# Helical minibinder variants against a Piscirickettsiaceae decarboxylase

A tryptophan on a target helix was the landmark of this site on 2-oxo-4-hydroxy-4-carboxy-5-ureidoimidazoline decarboxylase from Piscirickettsiaceae. A 78-residue minibinder covering it was varied one mutation at a time, and each variant was compared with the parent, the best design up to that point. Nothing was measured in the lab: all structures and effects on binding were computed.

Target sequence: MTLMELNQLSESQFVEACAPLLEHCEWVLPKLAAVRPFASLAVMQERLAQLIQAAPLEQQHEALCQHPKLGVGRAQPGFSQSEQKGAGLSQLTEPEMALFAELNERYESKMGFPFVVAVAGMTKETILEQMRSRSEATPEQEWPVALAELIKIAQLRVCKLVSDA

Starting binder sequence: HSPEVLARIQSLQFKLFITRLRIKNALKIYQRRMKFLRENGGSEAQKQAALREYKRRLAELIARYRKAQRQLAAAQAQ

The two are predicted to dock like this:
């Protein structure tokens, strides 16, 4: 779908087309539709980032919590499945899956929200190192980091969903 | 309020929000552990240990929440 086509959709059509940008977090999409037209993908990405950053803390938390966890073994179909496969997370051994599950639980227990990272260009070893190192931060320090990673994921998905021409 | 006081108020409001989420998450962890123990023949000793750990963690989080509430009230009074 081109950006010009996306700018001309009805709100309901826009919400349906853009649903893959954030898993089960459709509250942002009507707001994104309302700030059309987008002059470029970069403008669309910036408006999406601004809407997520300005959202109430409860909506930001919902967006983090609805994002699929890393290394769960059976990823949901869609962008998350492709992203995790590209990072080597679709072929984890049982010990590796157990390690991801342990690190996900430790992080979530401390922080109150799940671990989120844009896995593009990462290996499973680098991802595990990030899970361990970021678990050392306070929840206050981690919140903006996790939210920035979620925004980065959504912005990368804009480029996969929408063409400039 | 000064920029420093406003920043402290915002930090404390966020701490209250996060601590409330950690309290909810502690309950979810306890419920998952109890479900696992029931489905896998867990002993009464194992069930009691899970309950004690949950109670310990809940008490810690509630204390942190109440401390942050007092700190927020003090900051707002400045």
């Amino acid at each position: 779908m081109t950006l010009m086509e996306l700018n001309q959709l009805s709100e309901s059509q826009f919400v349906e087309a853009c649903a893959p940008l954030l898993e089960h977090c459709e509250w942002v999409l009507p707001k994104l539709a309302a700030v059309r037209p987008f002059a470029s993908l970069a403008v669309m990405q910036e408006r999406l980032a601004q809407l997520i950053q300005a959202a109430p803390l409860e909506q930001q938390h919902e967006a983090l919590c609805q994002h699929p966890k890393l290394g769960v073994g059976r990823a949901q179909p869609g962008f998350s499945q492709s992203e995790q496969k590209g990072a080597g997370l679709s072929q984890l051994t049982e010990p590796e899956m157990a390690l991801f599950a342990e690190l996900n639980e430790r992080y979530e227990s401390k922080m109150g929200f799940p671990f989120v990272v844009a896995v593009a260009g990462m290996t499973k070893e680098t991802i595990l190192e990030q899970m361990r190192s970021r678990s050392e931060a306070t929840p206050e320090q981690e919140w903006p980091v996790a939210l920035a990673e979620l925004i980065k994921i959504a912005q990368l998905r804009v480029c996969k969903l929408v063409s400039d021409a | 309020h000064s920029p420093e006081v406003l920043a402290r108020i915002q930090s404390l409001q966020f701490k209250l929000f996060i601590t409330r989420l950690r309290i909810k998450n502690a309950l979810k962890i306890y419920q998952r552990r109890m479900k696992f123990l029931r489905e896998n023949g867990g002993s009464e000793a194992q069930k009691q240990a899970a309950l004690r750990e949950y109670k310990r963690r809940l008490a810690e989080l509630i204390a942190r929440y109440r401390k942050a509430q007092r700190q927020l009230a003090a900051a707002q009074a400045q």

Binder helix 1 supplied most of the starting interface. Its F14, F17 and I18 gathered around the tryptophan, target W143, with target L57, E58, P139 and E140 alongside. Farther down the helix, binder R22, N25 and I29 faced target E108 to K110, near the end of a helix leading into the G112 loop.

## Trial 1: R22I

The R22I variant was predicted to bind far more strongly than the start. Binder R22 had hydrogen-bonded to the backbone of target K110 and rested against K110 and P139. Isoleucine gave up that bond and lay against target M111 and P139, while binder L21 reached target W143 and binder N25 reached G112. A compact hydrocarbon apparently suited the nonpolar methionine and proline better than a long, charged chain. R22I became the parent.

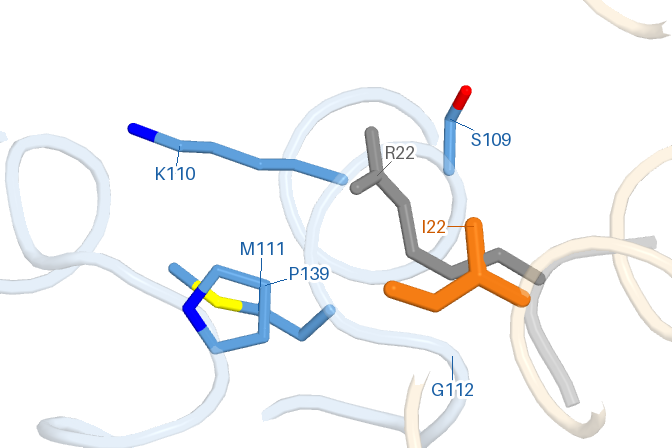
R22I beside target K110, M111 and P139, with the old side chain gray, the new one orange and target residues blue. In every panel, a dashed line is a polar contact in that particular model; the text follows the consensus of the predictions, so the two can differ.

## Trial 2: F14Y

Relative to the parent, F14Y greatly lowered the computed affinity. Binder F14 had sat among target L57, E140 and W143, whereas the tyrosine could not be placed reliably. An added hydroxyl may be costly to bury there, but no dependable contacts were available to check this.

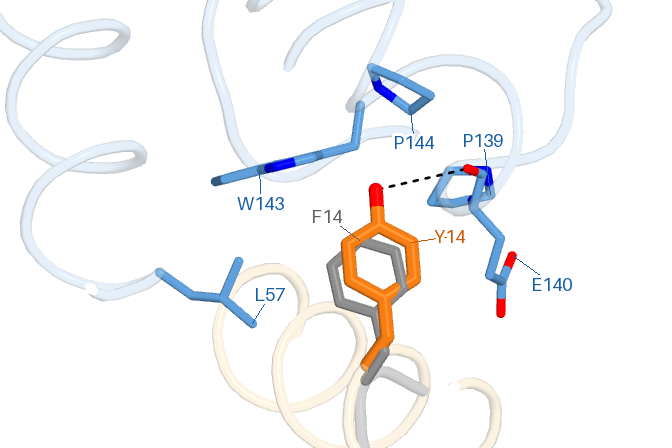
F14Y with target L57, E140, W143 and P144.

## Trial 3: I18L

Predicted binding improved with I18L. Binder I18 had touched target P139 and W143; leucine kept both and extended to E140, and binder I22 picked up target K110. The two side chains are equal in size, so the gain probably came from shape, with leucine branching farther from the backbone and also favoring a helix. The parent was now R22I+I18L.

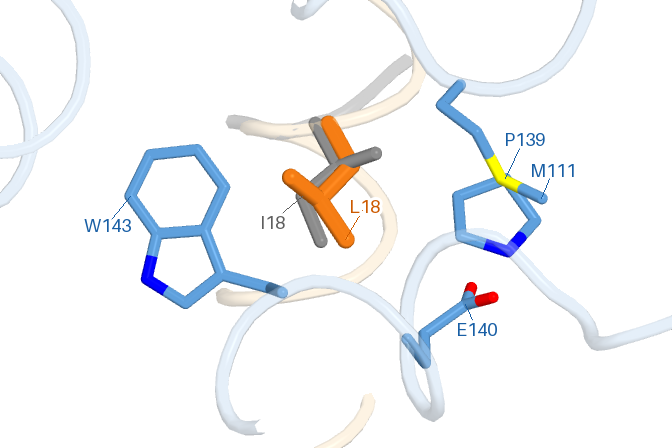
I18L next to target P139, E140 and W143.

## Trial 4: I22K

In terms of modelled binding, I22K was a large step backward from the parent. Binder I22 had contacted target K110, M111 and P139, and lysine retained only P139. The likely cost was lost nonpolar packing, together with a charge placed against a patch offering no acidic partner.

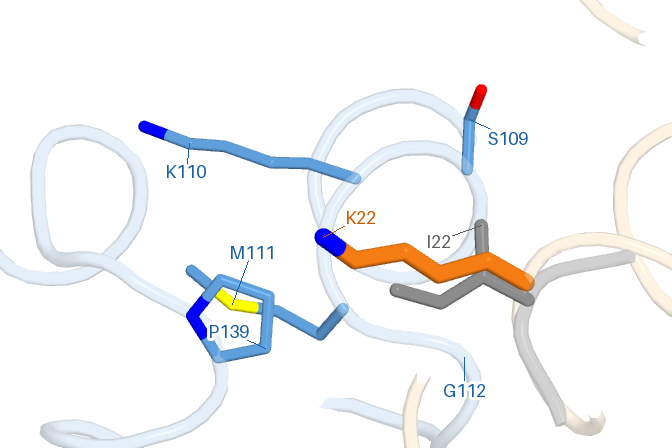
I22K facing target K110, M111 and P139.

## Trial 5: F17L

The F17L variant seemed, in the prediction, to bind less strongly than the parent. The ring of binder F17 had spanned target L57, E58 and W143, but leucine reached only L57. Farther along, binder I22 traded target K110 for G112, and the hydrogen bond from binder N25 moved from the backbone of target E108 to its side chain. Leucine was probably too small to bridge the surface the ring had covered.

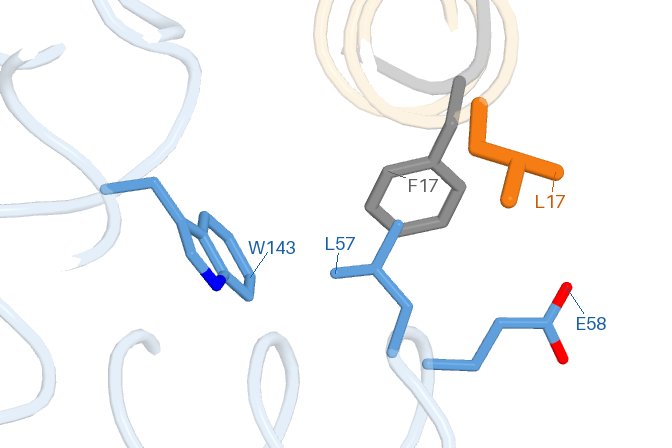
F17L with target L57, E58 and W143.

## Trial 6: F17V

Following F17V, the expected affinity decreased against the parent. Valine likewise held target L57 and lost E58 and W143. The shifts at binder I22 and N25 recurred, and binder I29 gained target E108, without making up the deficit. Hydrophobic character alone appeared insufficient at position 17.

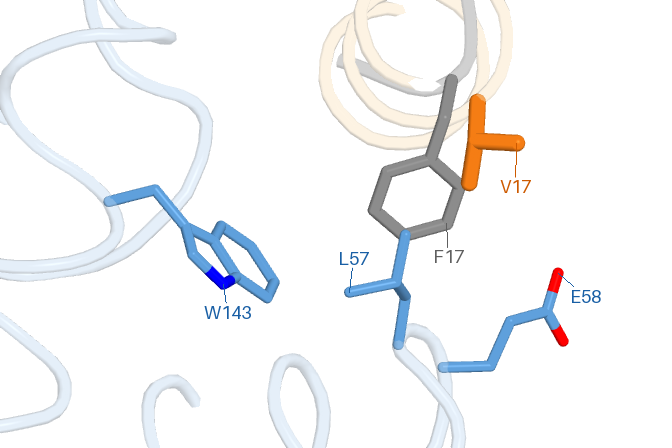
F17V opposite target L57, E58 and W143.

## Trial 7: F17M

The F17M variant was predicted to bind less strongly than the parent. Despite its length, methionine kept only target L57 of the ring's partners, and binder I22 lost target K110. This suggested that the breadth of a flat aromatic face mattered more than reach.

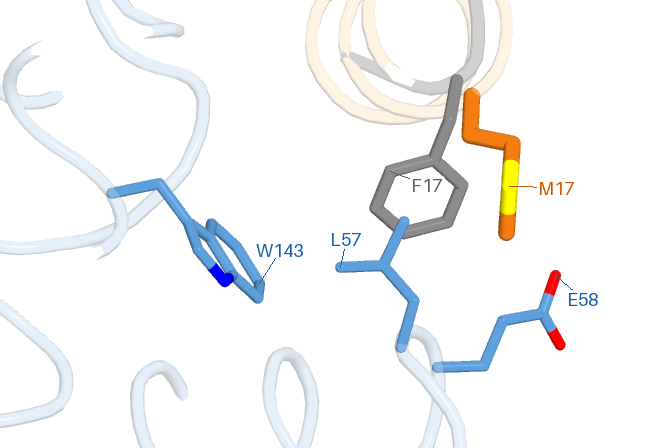
F17M near target L57, E58 and W143.

## Trial 8: F14T

With F14T, computed affinity was lower than the parent's. Threonine still touched target W143 but no longer L57 or E140. Binder K15 gained a salt bridge to target E140, binder F17 met H61, and binder L18 exchanged E140 for F113. Binder L21 also left target W143, and R57 on binder helix 2 lost its hydrogen bond to the target S109 backbone. A small polar residue probably left too much of the phenylalanine's space unfilled.

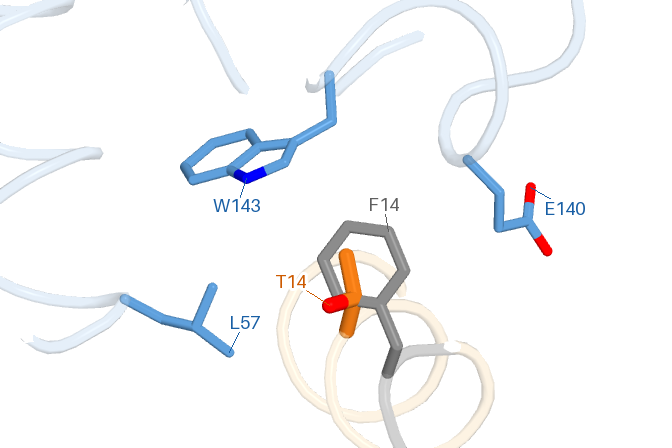
F14T among target L57, E140 and W143.

## Trial 9: L18F

Modelled binding was severely impaired by L18F. Phenylalanine touched the same target residues as leucine had, P139, E140 and W143, but neighboring binder F14 lost E140 and W143. The larger ring seems to have crowded out the residue one helical turn away, so a mutation's own contacts need not reveal its cost.

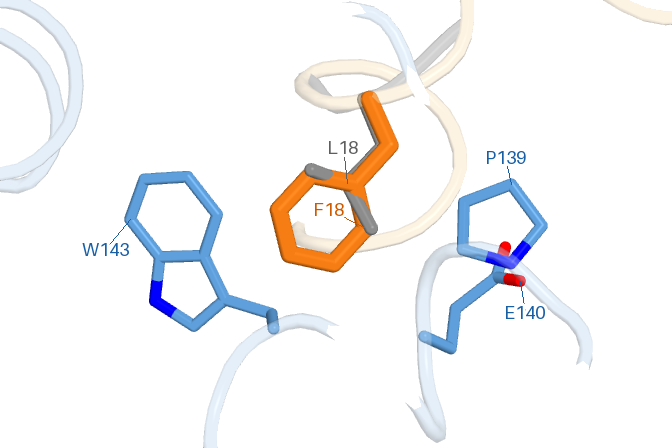
L18F against target P139, E140 and W143.

## Trial 10: I22Y

For predicted binding, I22Y was a major setback relative to the parent. Isoleucine had fitted against target K110, M111 and P139, while the tyrosine's placement was too uncertain to interpret. The ring may have been too bulky for this spot, though contacts could not confirm that.

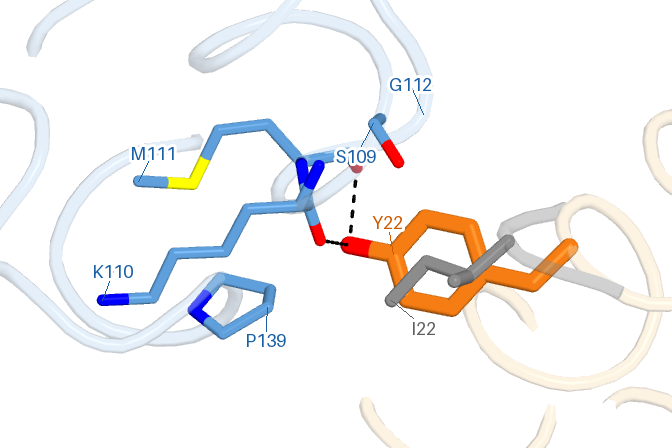
I22Y with target K110, M111, G112 and P139.

## Trial 11: F14L

The F14L variant appeared, as modelled, to bind about as strongly as the parent. Leucine kept target L57 and W143 and gave up E140. As with F14T, binder F17 gained target H61 and binder L18 gained F113, while binder L21 and R57 lost their links to W143 and S109. Since both variants shared those shifts, nonpolar contact with target L57 plausibly explained leucine's better showing. The parent kept F14.

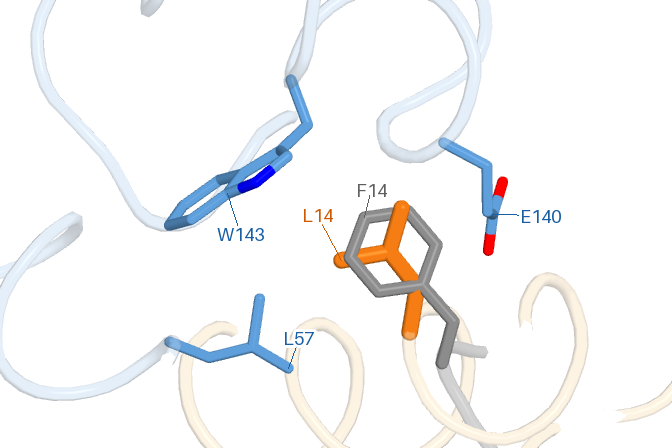
F14L beside target L57, E140 and W143.

## Trial 12: N25I

Expected affinity was maintained at about the parent's level after N25I. Binder N25 had lain against target E108 and G112 and hydrogen-bonded to the E108 backbone. Isoleucine kept the packing without the bond, while binder L21 gained target G112 and binder I29 gained E105. The exchange seemed roughly even, and the mutation was not carried forward.

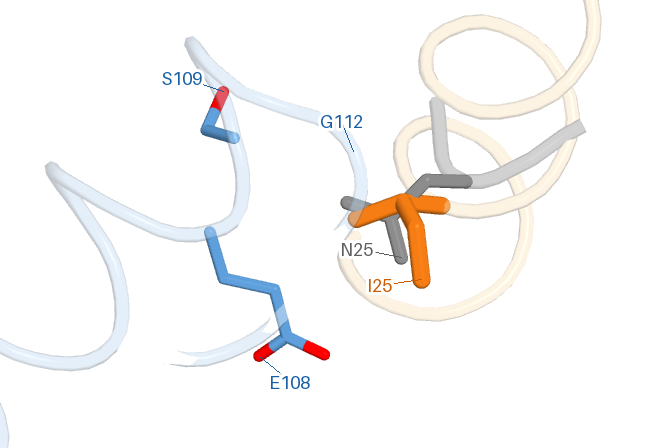
N25I near target E108, S109 and G112.

## Trial 13: F17Y

The F17Y variant was predicted to bind more weakly than the parent. Tyrosine preserved the contacts with target L57, E58 and W143 and added a hydrogen bond to the E58 backbone, so the contacts did not explain the loss. Possibly the bond failed to repay the cost of stripping water from the hydroxyl.

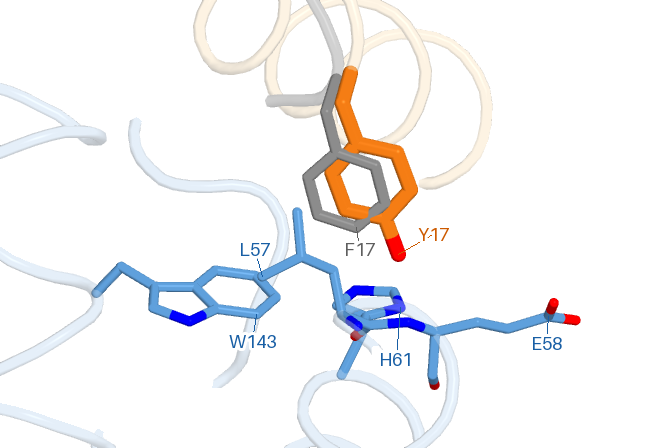
F17Y with target L57, E58, H61 and W143.

## Trial 14: F14Y

Tried again, now on the R22I+I18L parent, F14Y sharply lowered the computed affinity. This time the tyrosine could be placed: it touched target L57 and W143 and hydrogen-bonded to W143, but lost E140. Leucine had also lost E140 at no clear cost, which pointed to the hydroxyl's polarity or extra length as the likelier problem.

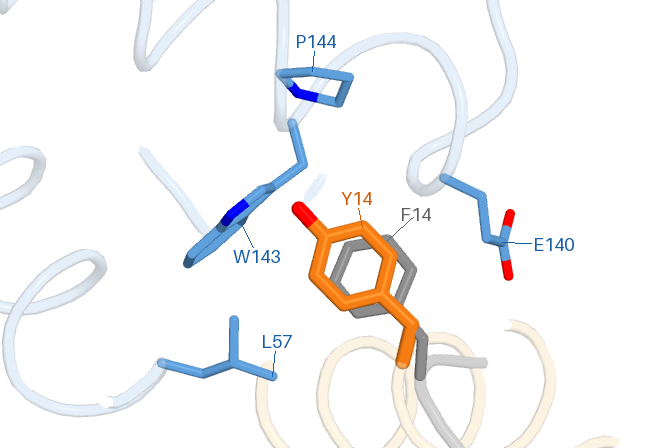
F14Y alongside target L57, E140, W143 and P144.

## Trial 15: I29L

Predicted binding was essentially unchanged by I29L. Both side chains rested on target S109, and nothing shifted elsewhere. The same swap had helped at binder position 18, but here it reached no new surface, and the parent kept I29.

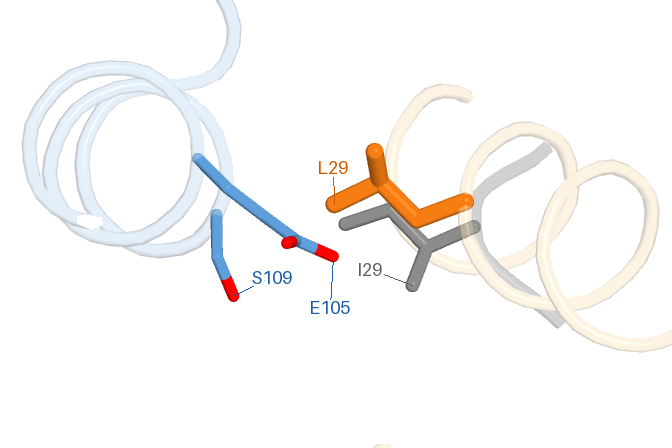
I29L opposite target E105 and S109.

## Trial 16: I22R

In modelled binding, I22R was a step backward from the parent. Restoring the starting arginine brought back the hydrogen bond to the target K110 backbone, but of isoleucine's packing against K110, M111 and P139, only P139 remained. As with lysine, the lost nonpolar contact probably mattered, and the bond did not offset it.

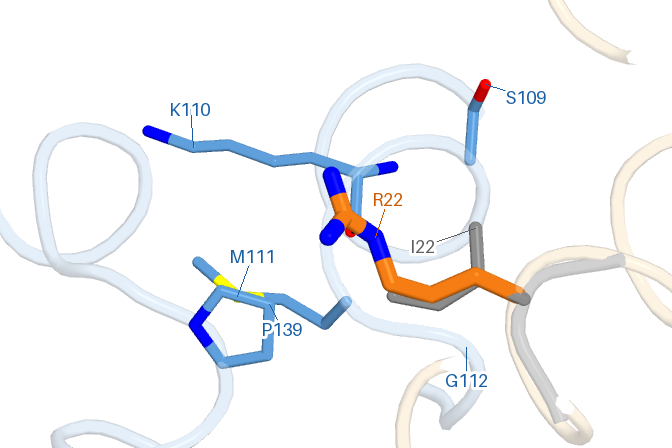
I22R next to target K110, M111 and P139.

## Trial 17: I29H

The I29H variant seemed, as computed, to bind about as well as the parent. Histidine left target S109 for E105, touching it and forming a hydrogen bond. Position 29, toward the edge of the interface, appeared to accept polar and nonpolar residues alike. The parent remained R22I+I18L.

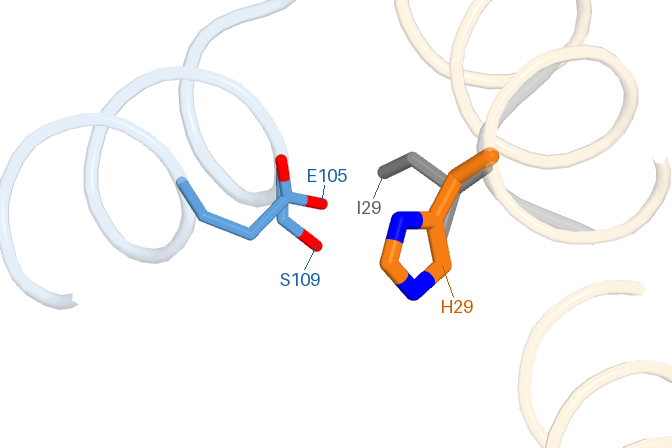
I29H with target E105 and S109.

## Trial 18: N25M

Following N25M, predicted affinity increased greatly over the parent. Methionine dropped asparagine's hydrogen bond to the target E108 backbone and stayed against E108 and G112. Binder L21 and I22 both gained target G112, and binder I29 gained E105.

Glycine has no side chain, so its backbone is open to close packing, and a flexible, unbranched methionine may have settled there better than isoleucine could. The contacts explained the gap only partly, since they differed from those of N25I just in binder I22 reaching G112. N25M was kept.

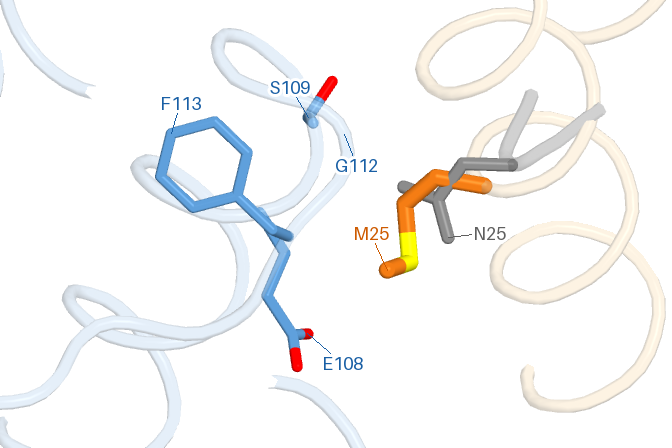
N25M beside target E108, S109, G112 and F113.

## R22I+I18L+N25M

The best design overall was R22I+I18L+N25M. It was predicted to bind far more strongly than the start, with a confidently modelled interface.

Final binder sequence: HSPEVLARIQSLQFKLFLTRLIIKMALKIYQRRMKFLRENGGSEAQKQAALREYKRRLAELIARYRKAQRQLAAAQAQ

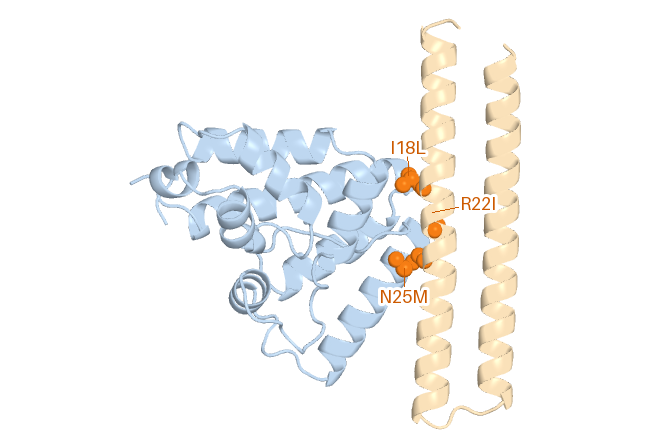
The whole R22I+I18L+N25M complex, with the target pale blue, the binder pale orange and the side chains that differ from the start as orange spheres.

## What the target wanted from a binder

The predictions favored a continuous nonpolar stripe along binder helix 1, formed by positions 14, 17, 18, 21, 22 and 25 and running from target L57 and W143 to the G112 loop. Around the tryptophan, binder position 14 took phenylalanine or leucine, position 17 preferred phenylalanine to everything else tried, and position 18 did best with leucine. Toward the loop, position 22 favored compact isoleucine against target M111 and P139, and position 25 favored methionine against E108 and G112. Position 29 was tolerant. Binder L21, R32 and R57 also met the target but were never varied.

The predictions disfavored tyrosine at 14, 17 or 22, threonine at 14, nonaromatic replacements at 17, phenylalanine at 18 and long, positively charged residues at 22. No variant that added a hydrogen bond or salt bridge improved predicted binding; every gain came with a nonpolar side chain of suitable size and shape.